Biochemist: What are we starting from, and how does it sit?

Structural biologist: The target is primosomal replication protein N from Burkholderiales: MPAEASVNELTLSARWVERAALRYTPAGLPALDLTLEHCGEAVEAGKPRKVEMRIRAVAIGPLAQQLLGLPSESPALWSGFLAAARNGKGVVFHITGVSPAASPTST

The starting design is a 76-residue minibinder: SEYDNFLTEEEFFAIFARIARAQGFSEAEAREIWPLFVEMAMRNPGLSDDASREEQRTYWTRRIRDYLREYRRRNQ

Backbone model:
């Protein structure tokens, strides 16, 4: 049952462009720091706008190990939530899922 | 840097290897057992992400000691 209506979800088409060595949380979970790069277009005020940016990300748990095998040239759809960086400067994208960039075809 | 209290693999393995040596495991045996231990740890997380490095070292010393004792018993 959902506890409240608060939403913190991000889905982003991106590829990883930087990847740190694997680390471990205090709980013993693998953790992987990434930089994701998004390049695309959006519509803002009715007009197309080119968007190119990088965002810091982290994956924790079995997903971190899975991502060690993902080549940087592989565009993907990244999902997760945003949280404040622990140093108080900016945000970090906490990745909870990754799927192929290709759109499924509905029939 | 973000999550300064997370351990590198080198740091985490150093804790593991020290305890393995104290229990009579060779360096080669410790390297073979290490991925099995990491897999077990991943399934049974126990500390919050706020735990200090000292708290982590204390906790994992006990968990590793218990794990290696059980490993030796199962593999005799």
């Amino acid at each position: 049952m959902p506890a409240e209506a608060s939403v913190n979800e991000l889905t982003l088409s991106a590829r990883w462009v930087e990847r740190a060595a694997l680390r471990y949380t205090p709980a013993g979970l693998p953790a992987l720091d990434l930089t994701l790069e998004h390049c695309g277009e959006a519509v803002e005020a009715g007009k197309p706008r080119k968007v190119e940016m990088r965002i810091r990300a982290v994956a924790i748990g079995p997903l971190a190990q899975q991502l060690l095998g993902l080549p940087s040239e592989s565009p993907a759809l990244w999902s997760g939530f945003l949280a404040a960086a622990r140093n108080g400067k900016g945000v970090v994208f906490h990745i909870t899922g990754v799927s192929p960039a290709a759109s499924p075809t509905s029939t | 840097s973000e999550y300064d209290n997370f351990l590198t693999e080198e740091e985490f393995f150093a804790i593991f290897a020290r305890i393995a040596r104290a229990q009579g495991f060779s360096e080669a045996e410790a390297r073979e057992i290490w991925p099995l231990f990491v897999e077990m740890a991943m399934r049974n997380p126990g500390l919050s992400d706020d735990a200090s490095r000292e708290e982590q070292r204390t906790y994992w010393t006990r968990r590793i000691r218990d794990y290696l004792r059980e490993y030796r018993r199962r593999n005799q």

All structures and binding effects here are predicted, not measured. The binder's N-terminal loop runs along the target strand R23 to T25 and reaches target R86. Its helices and a later loop surround target Y24 and the turn at P26 and A27.

Biochemist: What do F6T and P45V, both in binder loops, do?

Structural biologist: Predicted affinity falls. In the parent, F6 lies against target R23 through P26 and A31, while P45 only grazes target A27. The variant has no reliable pose. Threonine may be too small to replace the ring, though losing proline's rigidity could also matter.

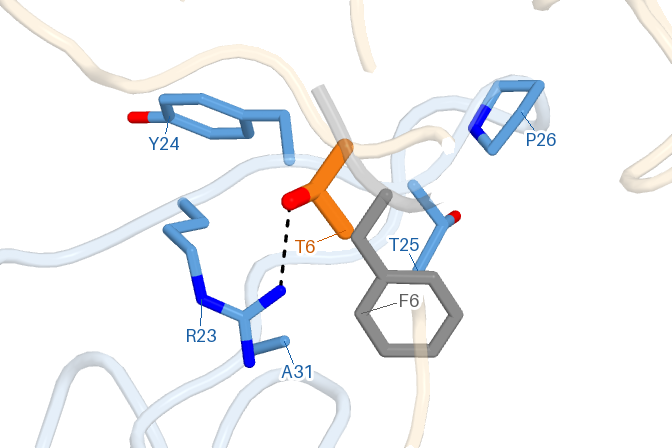
F6T beside target R23 to P26 and A31, with old side chains gray, new ones orange and target residues blue. Dashes in these pictures mark polar contacts in a single prediction; the text counts only contacts that most of the models share.

Biochemist: And Q56Y with W60Y, in the third helix?

Structural biologist: That pair is computed to be unfavorable. The parent's Q56 rests on target P26, while W60 hydrogen-bonds to that proline's backbone and covers target A27 and G28. Tyrosines may fit this turn poorly, but their placement is uncertain.

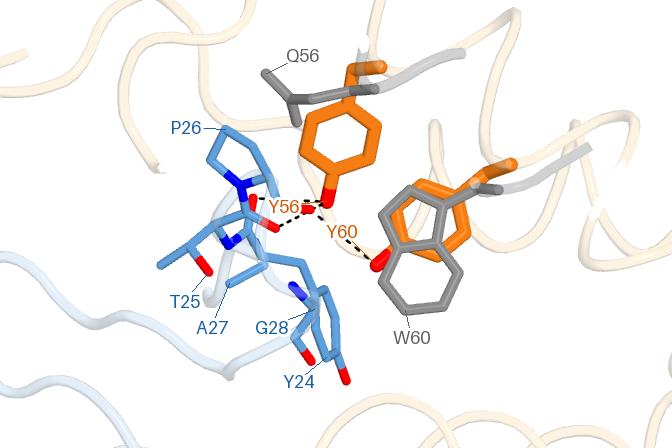
Q56Y and W60Y near target Y24 to G28.

Biochemist: What about F6Y and F37Y?

Structural biologist: Predicted affinity is lower, with no dependable pose. Each substitution adds just a hydroxyl, one to the interface ring and one to a second-helix residue without steady target contact. The contacts don't explain the drop.

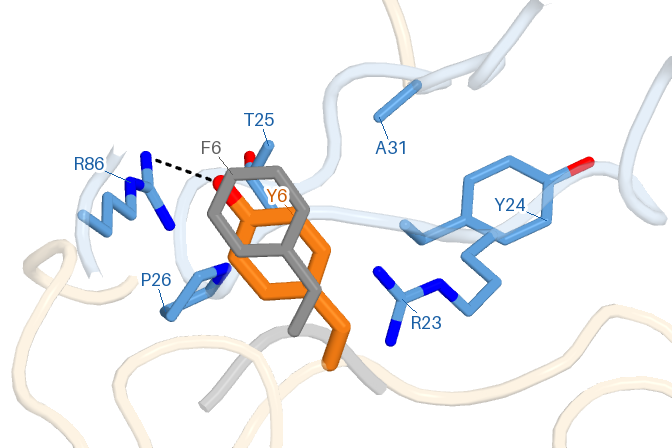
F6Y with target R23 to P26, A31 and R86.

Biochemist: How does M42L with G46M fare?

Structural biologist: It is less likely to bind, by the model, and its pose is unresolved. M42 ordinarily lies on target L29, P30 and P62, and G46 skims target A27. Branched leucine might fit less well, or the loop may need glycine's flexibility.

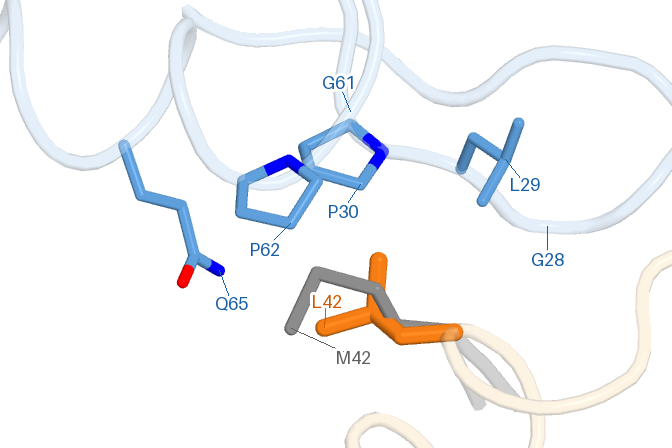
M42L near target L29, P30 and P62.

Biochemist: Suppose two glutamates go, with E2R and E9Q?

Structural biologist: Predicted affinity is about level. E2 forms a salt bridge with target R56 and hydrogen-bonds to target R23 and R86, whereas arginine finds no lasting contact. Q9 stays on target Y24 and adds a backbone hydrogen bond with target L22, perhaps compensating. The parent stays.

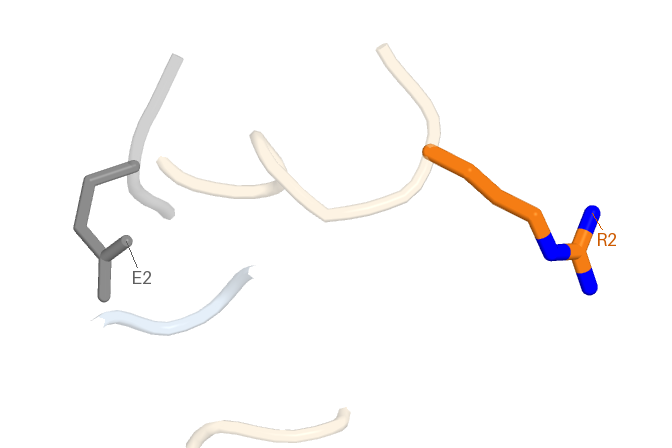
E2R, with the old binder laid onto the new pose and no target residue near enough to draw.

Biochemist: And E2K with L47I?

Structural biologist: These are computed to be unfavorable, and no clear pose emerges. Lysine gives up the acid that pairs with target R56, and isoleucine reshapes a loop residue resting on target P26. Charge reversal alone seems an insufficient explanation, since the E2R design holds level.

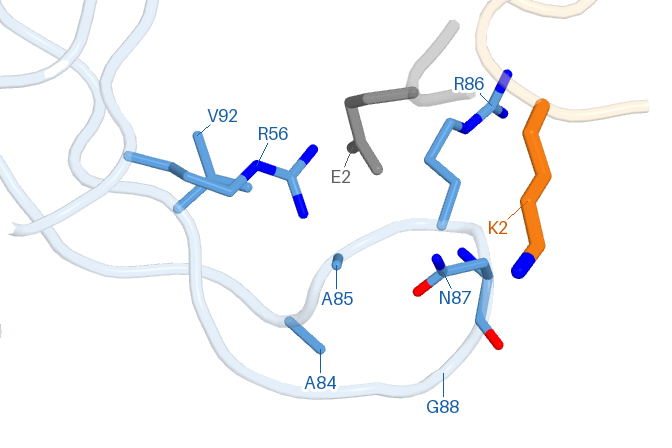
E2K near target R56 and A84 to G88, with the variant laid onto the earlier design's pose.

Biochemist: What happens with E2W and M42N?

Structural biologist: Predicted affinity hardly moves. W2 trades the salt bridge for packing on target D33, R56 and V92, and hydrogen-bonds to target D33, A57 and R86. The smaller, polar N42 keeps only target P30, and binder D50 loses its salt bridge with target R86. Gains and losses may cancel, and neither substitution is kept.

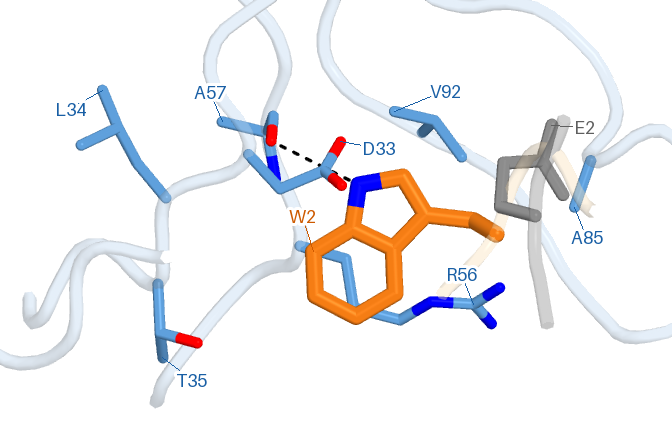
E2W among target D33, R56, A57 and V92.

Biochemist: How about L47Y with Q56N?

Structural biologist: Predicted affinity drops. Both original side chains lean on target P26. Enlarging one while shortening the other could spoil that fit, but the model cannot place this variant with confidence.

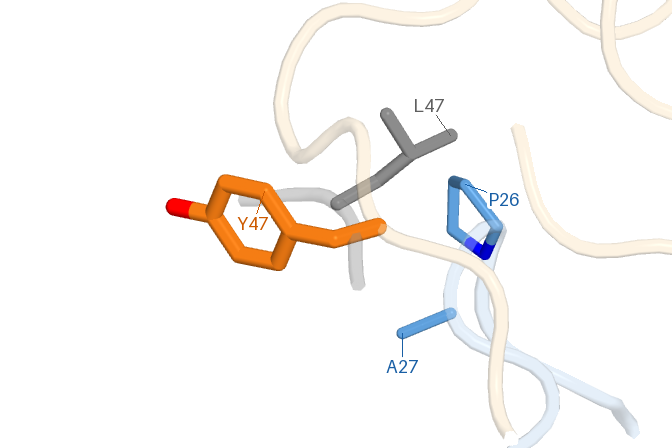
L47Y beside target P26 and A27.

Biochemist: And E2H with E9M?

Structural biologist: By the model, this design is less likely to bind. It replaces the acid facing target R56 and the one lying on target Y24. Other designs lose these charges without penalty, and with no trustworthy pose the cause stays open.

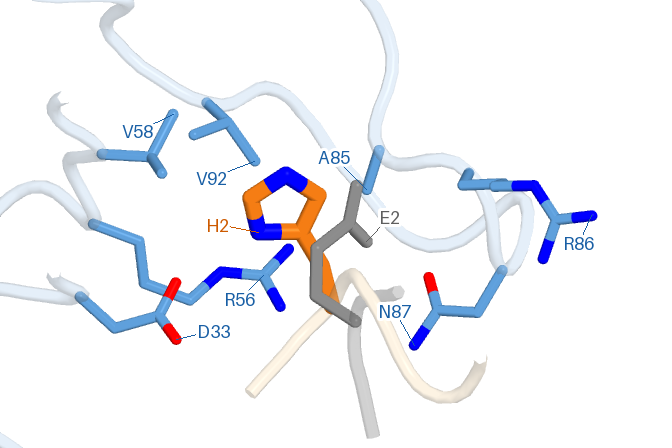
E2H near target D33, R56 and A85 to N87.

Biochemist: What if F6Y accompanies W60H?

Structural biologist: Predicted affinity is essentially unchanged, so the parent stands. Y6 keeps phenylalanine's contacts. H60, which like tryptophan has a ring NH, retains the bond to target P26's backbone but uncovers target A27 and G28. Binder R63 now bonds to that alanine's backbone and F12 reaches the glycine, possibly making up the loss.

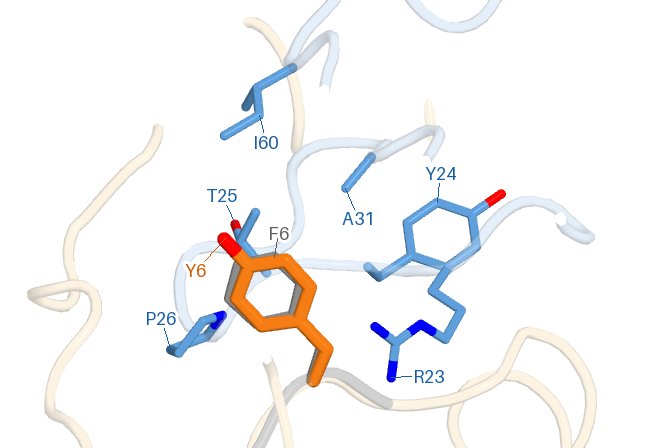
F6Y against target R23 to P26, A31 and I60.

Biochemist: And F6Y with L47Y?

Structural biologist: The pair is computed to be roughly neutral and is not kept. Y6 again sits as F6 does. Y47 leaves target P26 and just brushes target A27, while binder N5 gains a hydrogen bond to target R86. Both tyrosines appear tolerable here, despite their earlier pairings.

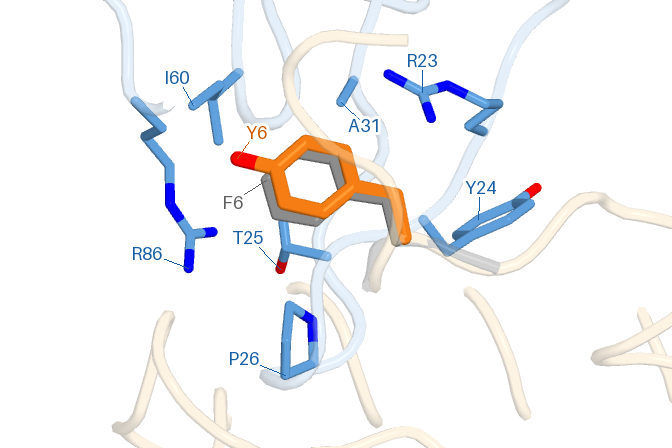
F6Y with target R23 to P26, A31, I60 and R86.

Biochemist: What does Y3R with F6Y give?

Structural biologist: Predicted affinity rises, and this becomes the parent. R3 keeps tyrosine's backbone bond to target R23 and its packing on target R86, but loses the bond to target H94 and brings like charges together. Y6 preserves the ring's contacts, and binder S1 gains a hydrogen bond to target R23. Earlier F6Y designs show no gain, which suggests a role for Y3R, though the contacts hardly explain it.

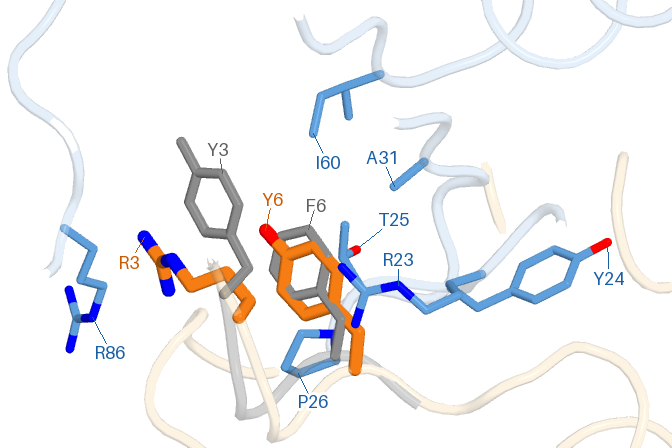
Y3R and F6Y near target R23 to P26 and R86.

Biochemist: From there, what about E2D and Q56T?

Structural biologist: They are computed to be favorable, and both carry forward. The shorter D2 keeps this parent's contacts with target A85 and R86, adding packing and a backbone bond at target N87. T56 still touches target P26. Binder S1 loses its bond, while R3 leaves target R86 to pack on target V58 and form a salt bridge with target D33, albeit near target R23's positive charge. That pairing plausibly helps, but neither substitution is isolated.

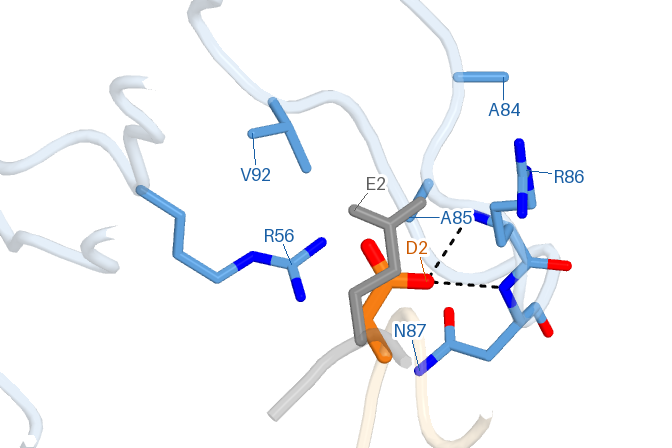
E2D beside target R56 and A84 to N87.

Biochemist: And L7M with M42L?

Structural biologist: Predicted affinity falls sharply. Locally little changes: M7 keeps the backbone bond with target Y24, and L42 keeps target L29, P30, G61 and P62. Elsewhere, R3 loses target D33 and D2 loses its packing on target N87, while L47 gains a backbone bond with target A27 and D50 a salt bridge with target R86. The N-terminal losses may contribute, but the size of the fall is unexplained.

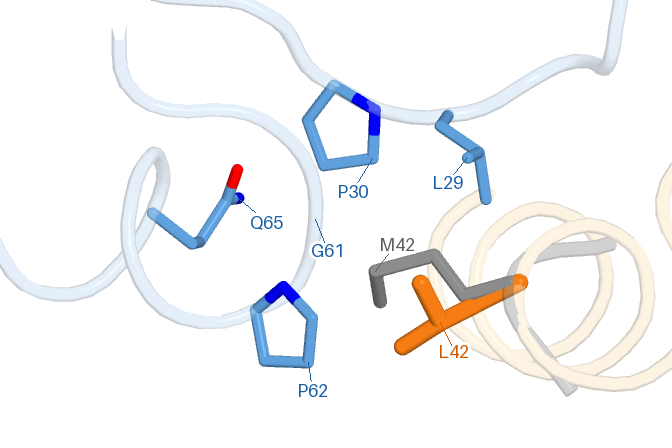
M42L against target L29, P30, G61, P62 and Q65.

Biochemist: What about V38T and R62A, in the second and third helices?

Structural biologist: This design is more likely to bind, by the model, and replaces the parent. Threonine, similar to valine in shape but more polar, still packs on target Y24. Binder position 62 has no steady target contact before or after, so the contacts offer no clear reason.

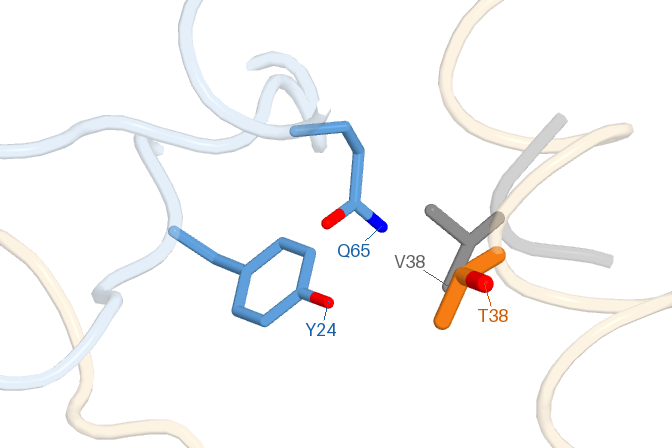
V38T with target Y24 and Q65.

Biochemist: And E9T with S48P?

Structural biologist: Predicted affinity is higher, and both are kept. T9 stays on target Y24 and adds hydrogen bonds to target L22's backbone, through its own backbone and its hydroxyl. P48, like serine, scarcely meets target P26, but neighboring L47 gains a backbone bond with that residue. Proline may stiffen the loop, though either substitution could be responsible.

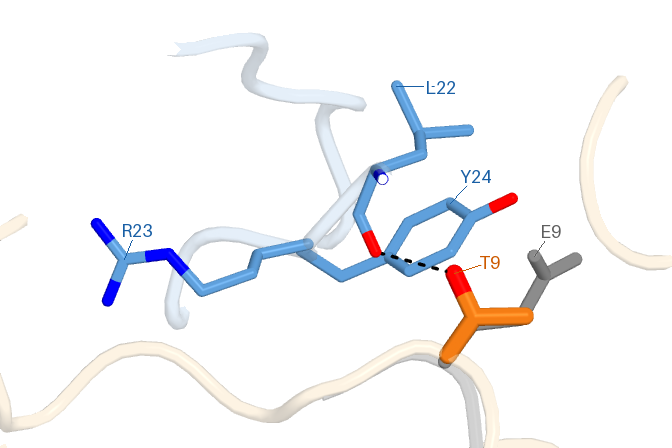
E9T beside target L22, R23 and Y24.

Biochemist: Which design is best overall?

Structural biologist: That one, carrying E2D, Y3R, F6Y, E9T, V38T, S48P, Q56T and R62A. Its modelled interface is confident, and its predicted affinity is far higher than the start's: SDRDNYLTTEEFFAIFARIARAQGFSEAEAREIWPLFTEMAMRNPGLPDDASREETRTYWTARIRDYLREYRRRNQ

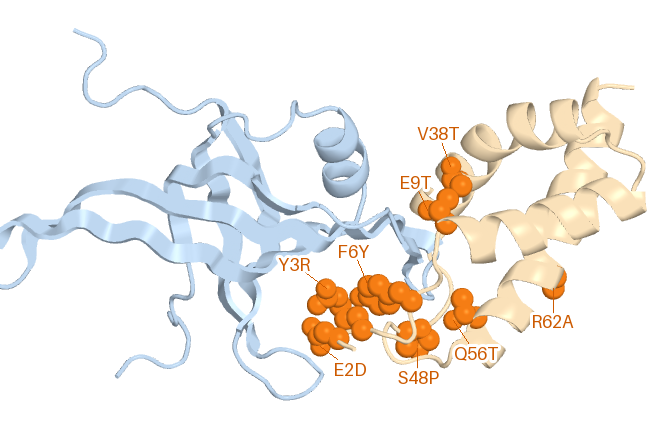
The final complex, with the target pale blue, the binder pale orange and side chains that differ from the start as orange spheres.

Biochemist: So what does this target want from a binder?

Structural biologist: The predictions favor backbone pairing along target L22 to A27, supplied by binder R3, L7, T9, G46 and L47. They favor an aromatic ring at binder position 6, with F12, W34 and small threonines at 9 and 38 around target Y24. At the target's P26 turn, they favor leucine at 47, a compact residue such as threonine at 56, and a ring hydrogen-bond donor at 60. Methionine at 42 suits the hydrophobic patch of target L29, P30 and P62. On the polar side, the best design sets D2 against the target's A85 to N87 loop, R3 against target D33, and N5 and D49 against target R86.

The predictions argue against shrinking position 6, placing tyrosines at both 56 and 60, and using leucine at 42, which fares worse in both its pairings. Since every substitution comes with a partner, these preferences remain inferences about combinations.